Side-chain changes in a nanobody against a heme NO-binding domain

The target was a heme NO-binding domain-containing protein from Pseudomonadota.

Target sequence: MKGIIFVELLHFMDEQLGEAGTEQVIDRAALSHDAAFTGVGNYPSQDAEALVTAGSELTGIETGALCEAFGRFLLLQFEKKYPHLLRHYHCARDLLDHVGSHIHEEVKAIHPGATPPDVTTEECEDGYRVVYRSHRHFAHIACGLIQQCLAFYGEDSQVEWEPGSTPQHASFVIRSSIFEENA

Starting nanobody, numbered sequentially along the chain: QVQLVESGGGMVQPGGSLRLSCAASGFTFRYYYMSWVRRAPGKGPEWVSTISTNGGSTYYADSVKGRFTISRDNAKNTLYLQMNSLKPEDTALYYCARTYFLGPYSGGGDYWGQGTQVTVSS

This is the structural model for those sequences.
């Protein structure tokens, strides 16, 4: 995984737990190094799993919920750095359709032999489905990214995990909320 | 730049009701989960409730579930907490907080307001 993701993960923990809380997470994760991540480095995805597991043990928050929160945080950081990226699209679905095609090509061009996640979209009766497939156990981060994407475009849609989903292979159904505005 | 201003606190008798408000400015309110956190005299912060960006999901501490209702109005940049069936143990300074987490960690480095006092006299 790219070091920028780890830098952002520690930044997320600093903001939510404070510096002392982040130090406790790092200590509990027992990484083979001192968590001196650089944005340009590459690190095993197991380091991220260890940090999330340690955070879960110290806070009592389930690992899935931490990952979803981190996914929402990540999209906010990307929007701050690249404010025109999201504004190019008219809705969350257009962005999600585009991401599946272009991220795969860009990752393979930069890192030959990389295995980026497979993200596809499909029609369903009440909306659309986003399907996540990867050797990494990060479907909850993807769920958080999708949630924040909907918030950016001001969409009332809800994100639902389809039965049988796993952290490596998850299907998210995105349906328009029947949530009504106050009259 | 980020400002959160709580209001609506006061004194009530047990069984009474109050509605808290939090006016938000200096950031894009609809992008953030928002929480209520309280601090009772002599105690640390206790998470009360969290609401998702569009209000579609709400979460409550077991101690307040069924009595408190969190809501938001993204057009007015305002967060609310309706508190019913108030008990003496609800006496606390109530803070509005911007958060990424669900549940008990409203923490350290994020933004929160000055608080509004709720006192439930027995």
């Amino acid at each position: 995984m790219k070091g920028i993701i780890f830098v952002e993960l520690l930044h997320f923990m600093d903001e939510q737990l404070g510096e002392a809380g982040t130090e406790q997470v790092i200590d509990r994760a027992a990484l083979s190094h001192d968590a001196a991540f650089t944005g340009v480095g590459n690190y095993p995805s197991q380091d991220a799993e260890a940090l999330v597991t340690a955070g879960s043990e110290l806070t009592g928050i389930e690992t899935g919920a931490l990952c979803e929160a981190f996914g929402r945080f990540l999209l906010l950081q990307f929007e701050k750095k690249y404010p025109h990226l999201l504004r190019h699209y008219h809705c969350a679905r257009d962005l999600l359709d585009h991401v599946g095609s272009h991220i795969h090509e860009e990752v393979k061009a930069i890192h030959p032999g990389a295995t980026p996640p497979d993200v596809t979209t499909e029609e369903c009766e009440d909306g659309y489905r986003v399907v996540y497939r990867s050797h990494r156990h990060f479907a909850h981060i993807a769920c958080g990214l999708i949630q924040q994407c909907l918030a950016f475009y001001g969409e009332d849609s809800q994100v639902e995990w389809e039965p049988g989903s796993t952290p490596q292979h998850a299907s998210f159904v995105i349906r328009s909320s029947i949530f009504e505005e106050n009259a | 730049q980020v400002q959160l201003v709580e209001s609506g606190g006061g004194m009530v008798q047990p069984g009474g009701s109050l509605r808290l408000s939090c006016a938000a400015s200096g950031f894009t309110f609809r992008y953030y989960y928002m929480s209520w956190v309280r601090r009772a005299p002599g105690k640390g912060p206790e998470w009360v409730s969290t609401i998702s960006t569009n209000g579609g999901s709400t979460y409550y501490a077991d101690s307040v579930k069924g009595r408190f209702t969190i809501s938001r109005d993204n057009a007015k940049n305002t967060l609310y907490l309706q508190m019913n069936s108030l008990k003496p143990e609800d006496t606390a300074l109530y803070y509005c907080a911007r958060t990424y987490f669900l549940g008990p960690y409203s923490g350290g480095g994020d933004y929160w307001g000055q608080g509004t006092q709720v006192t439930v006299s027995s």

All structures and changes in binding were computed, and none was measured in the lab.

The first variant made the change P104L in CDR3 of the starting binder, which served as the reference. P104 had no steady contact with the target. The change yielded a binder predicted to grip less firmly. Leucine found no lasting contact either, so the cost may have come from losing proline's restraint on the loop.

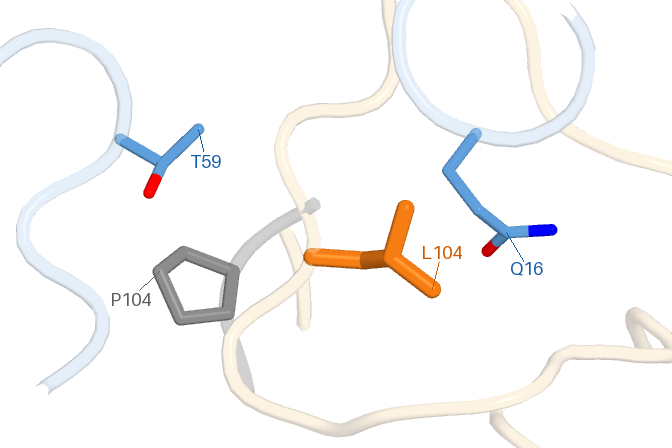
P104L with target Q16 and T59, showing the old side chain in gray, the new one in orange and target residues in blue. In every panel, a dashed line is a polar contact in that particular model; some don't hold up in repeat predictions, and the text doesn't count them.

Y100A shortened a CDR3 tyrosine that lay against target F12, Q16, F73 and L76 and hydrogen-bonded through its backbone to target R72. In the prediction, this variant looked like a far worse binder than the reference. It could not be placed reliably on the target, probably because a methyl group is too small to cover that largely hydrophobic patch.

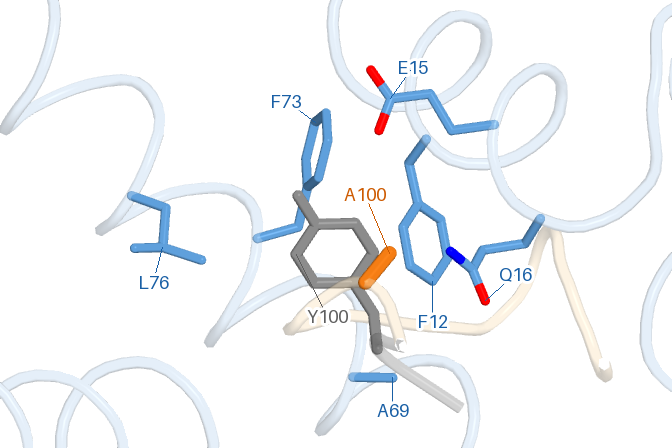
Y100A overlaid on the reference pose, with target F12, Q16, F73 and L76.

R30I, in CDR1, replaced an arginine that hydrogen-bonded to the backbone of target A151 and F152. The computed result was much weaker binding. No dependable binding mode emerged. Isoleucine's side chain cannot donate hydrogen bonds, which suggests that the arginine had served as a polar anchor.

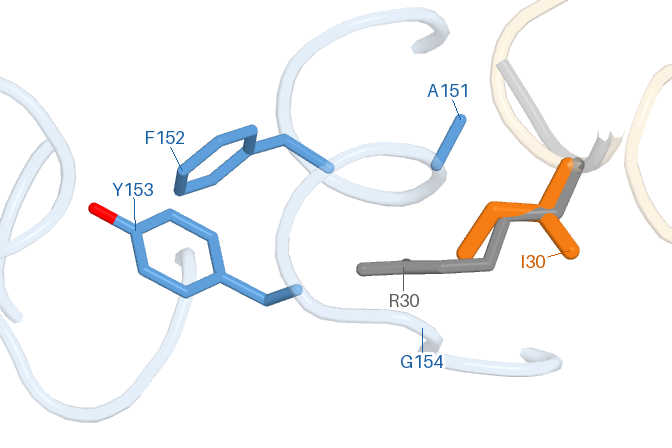
R30I overlaid on the reference pose, with target A151 and F152.

S57Y/Y100R changed a CDR2 serine that only grazed target Q158, along with the tyrosine on the patch around target F73. According to the prediction, this variant bound far worse than the reference. Its position on the target was uncertain. A charge on the hydrophobic patch was a plausible cause, but the pair alone could not separate the two changes.

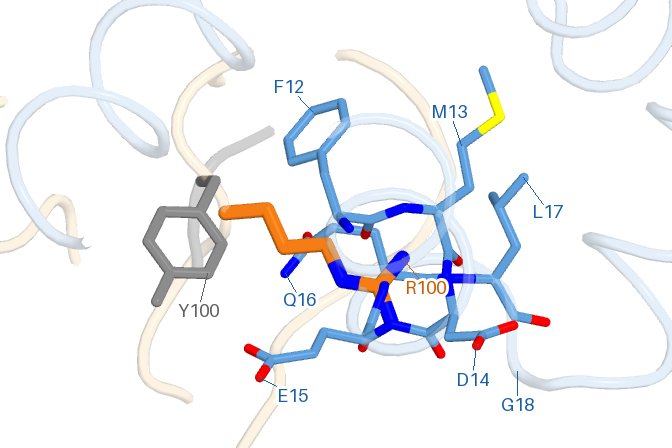
Y100R from S57Y/Y100R, overlaid on the reference pose, with target F12, E15 and Q16.

T99P altered a CDR3 threonine that made no consistent target contact. The modelled effect on the binder's hold was a large loosening. No trustworthy complex resulted, and the threonine's contacts offered no explanation. Proline restricts the backbone and removes its amide hydrogen, so it may have distorted the loop just ahead of binder Y100.

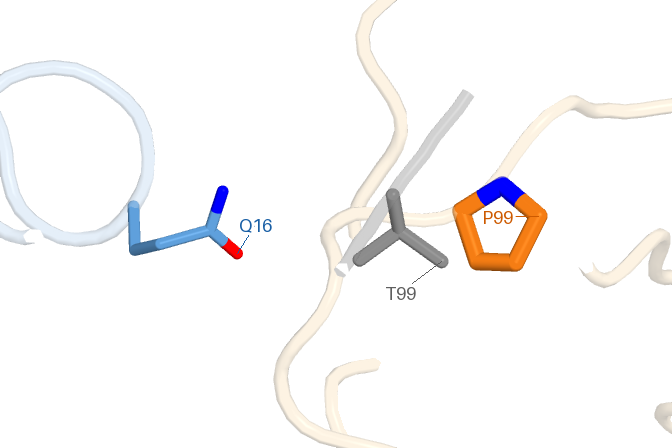
T99P with target Q16.

F101Q exchanged a CDR3 phenylalanine that nestled among target F12, Q16, I61, L66 and A69. It yielded a binder expected to grip far less firmly than the reference. There was no convincing placement, likely because a polar amide suited these mostly nonpolar neighbours poorly.

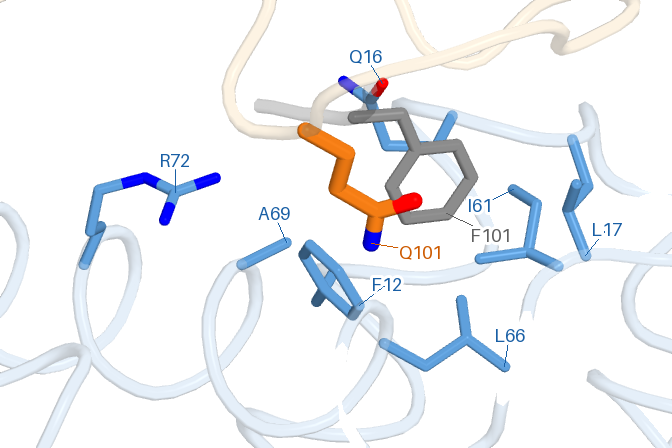
F101Q overlaid on the reference pose, with target F12, Q16, I61, L66 and A69.

Y32Q replaced a CDR1 tyrosine that rested on target L76. As modelled, the variant looked like a much poorer binder than the reference. Its new contacts could not be read with confidence. The ring may have shielded the target's leucine or supported CDR1 in a way that flexible glutamine could not.

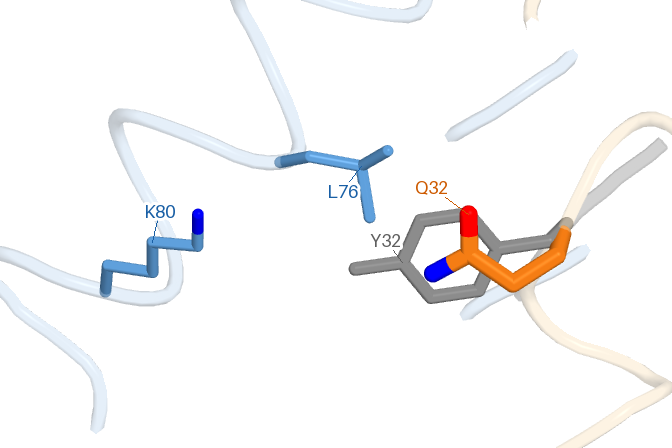
Y32Q with target L76 and K80.

Y100R was then made alone, at the tyrosine covering target F12, Q16, F73 and L76. Predicted binding fell sharply. Again the binder had no reliable placement, so this change was damaging even without S57Y. Arginine is large, which suggests that the patch needed nonpolar character as well as bulk.

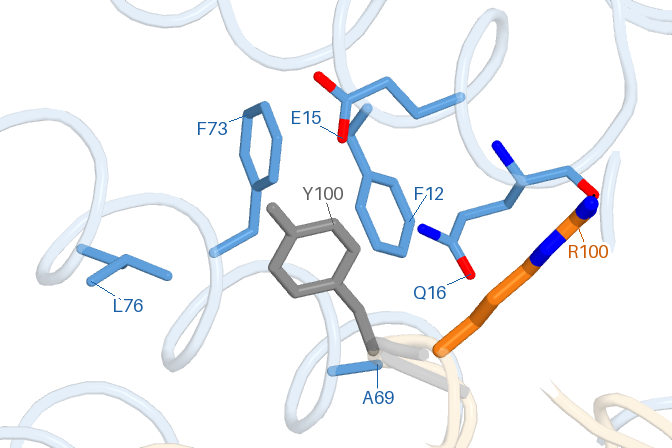
Y100R with target F12, Q16, F73 and L76.

G107E added a side chain at a CDR3 glycine with no persistent target contact. According to the prediction, the variant bound worse than the reference. The glutamate gained no steady partner, while binder Y105 lost its contact with target I61. Glycine may have permitted a loop shape that held Y105 in place.

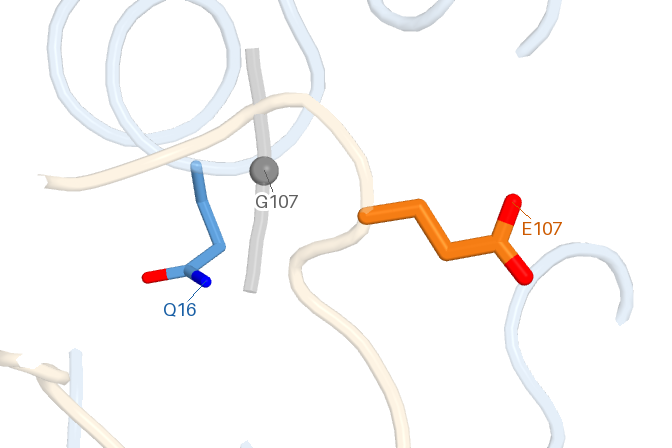
G107E with target Q16.

F101L put leucine in place of the ring that touched target F12, Q16, I61, L66 and A69. The predicted hold was tighter, and this variant became the reference. Leucine touched only target Q16 and I61, so the contacts alone did not explain the gain. Unlike glutamine, it kept the position hydrophobic, and it may have been easier to accommodate than phenylalanine.

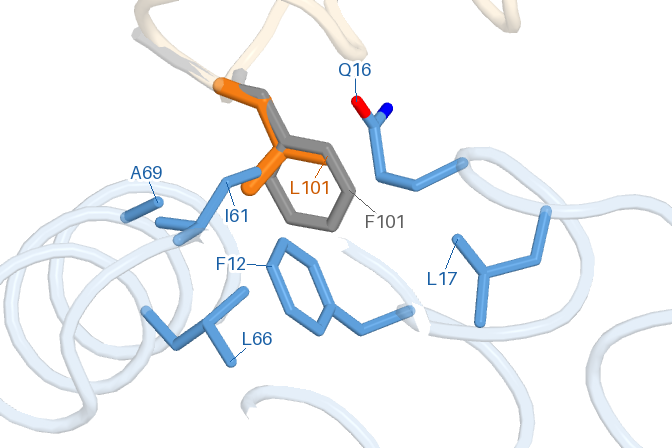
F101L with target F12, Q16, I61, L66 and A69.

N54S shortened a CDR2 asparagine that, in the new reference, leaned on target D156 and hydrogen-bonded to the backbone of target E155 and D156. It yielded a binder predicted to grip about as firmly, and was not carried forward. Serine kept the D156 contact without the hydrogen bonds, suggesting that those bonds added little.

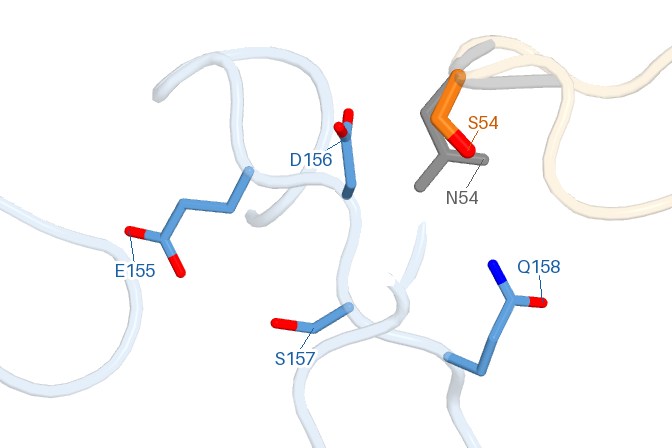
N54S with target E155 and D156.

N54Y placed a large ring at the same position beside target E155 and D156. In the prediction, this variant looked like a worse binder than the reference. Tyrosine lay against target G154, E155 and D156 and made neither hydrogen bond. Since serine had lost those bonds without penalty, bulk against this target loop was the likelier problem.

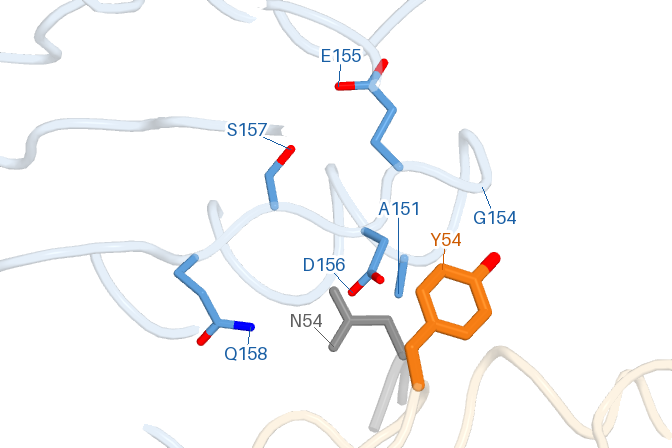
N54Y with target G154, E155 and D156.

Y100L exchanged the tyrosine on target F12, Q16, F73 and L76 for an aliphatic side chain. Computed binding improved, and the variant, carrying both L100 and L101, became the reference. L100 lost contact with target F12 but kept the rest, including the backbone hydrogen bond to target R72, and its backbone gained another to target Q16. Leucine probably supplied the nonpolar cover that alanine and arginine could not, while letting the backbone settle more favorably.

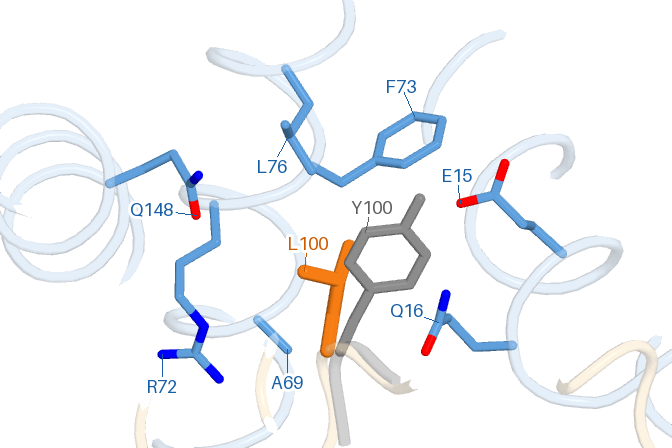
Y100L with target Q16, R72, F73 and L76.

L100E/P104I changed that leucine, seated on target Q16, F73 and L76, together with a proline that now brushed target T59. According to the prediction, the variant bound far worse than the reference. No well-defined complex emerged. A carboxylate on the hydrophobic patch would fit the earlier pattern, but replacing P104 had also been costly, so neither change could be singled out.

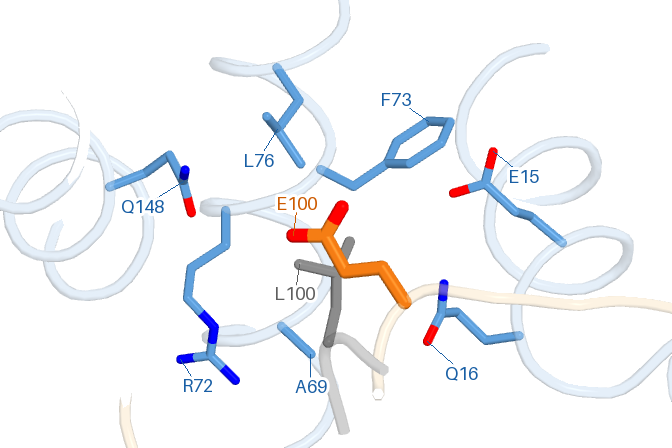
L100E from L100E/P104I, overlaid on the reference pose, with target Q16, R72, F73 and L76.

L102P/D110R altered two CDR3 residues, a leucine in faint contact with target I61 and A65 and an aspartate that skimmed target E15 and Q16. The modelled hold tightened, and both changes were kept. P102 rested on target I61, and R110 on target E15. Proline may have stiffened the loop, and arginine put a positive charge in place of a negative one near the glutamate, but neither was tested alone.

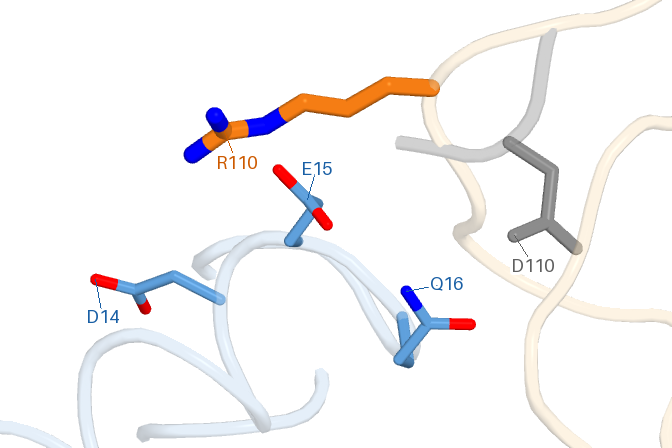
D110R from L102P/D110R, with target D14, E15 and Q16.

The best design of the series therefore carried Y100L/F101L/L102P/D110R. It had a confidently modelled interface and was predicted to bind far better than the starting nanobody.

Final sequence: QVQLVESGGGMVQPGGSLRLSCAASGFTFRYYYMSWVRRAPGKGPEWVSTISTNGGSTYYADSVKGRFTISRDNAKNTLYLQMNSLKPEDTALYYCARTLLPGPYSGGGRYWGQGTQVTVSS

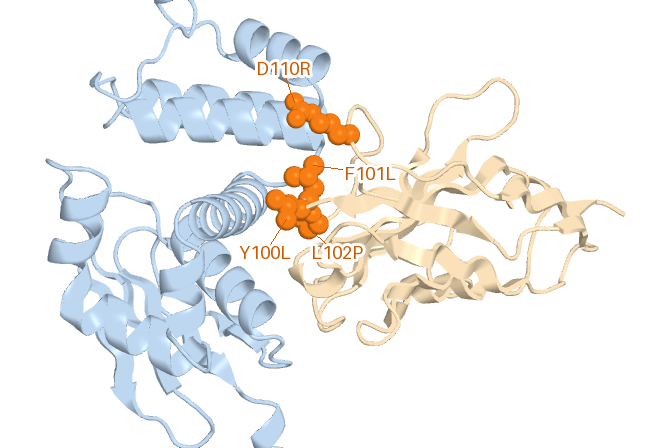
The final complex, with the target in pale blue, the binder in pale orange and side chains that differ from the start as orange spheres.

Taken together, the predictions favored a binder with a hydrophobic centre in CDR3. Leucine was the best residue tried at position 100, against target Q16, R72, F73 and L76, and at 101, against target Q16 and I61. Proline at 102 and arginine at 110 were favored as a pair, meeting target I61 and E15. In CDR1, the predictions favored keeping R30 for its hydrogen bonds to the target backbone and Y32 for its contact with target L76. Binder Y31, Y33, T53, Y105 and G108 also met the target but were never varied.

Position 54 accepted a small polar side chain, either asparagine or serine, and fared worse with tyrosine. The predictions also argued against alanine or a charge at 100, a polar amide at 101, and proline in place of T99, which hydrogen-bonded to target Q16 in the final complex. Binder P104 and G107 were best left alone, probably because they shaped the loop that presented the contacting residues.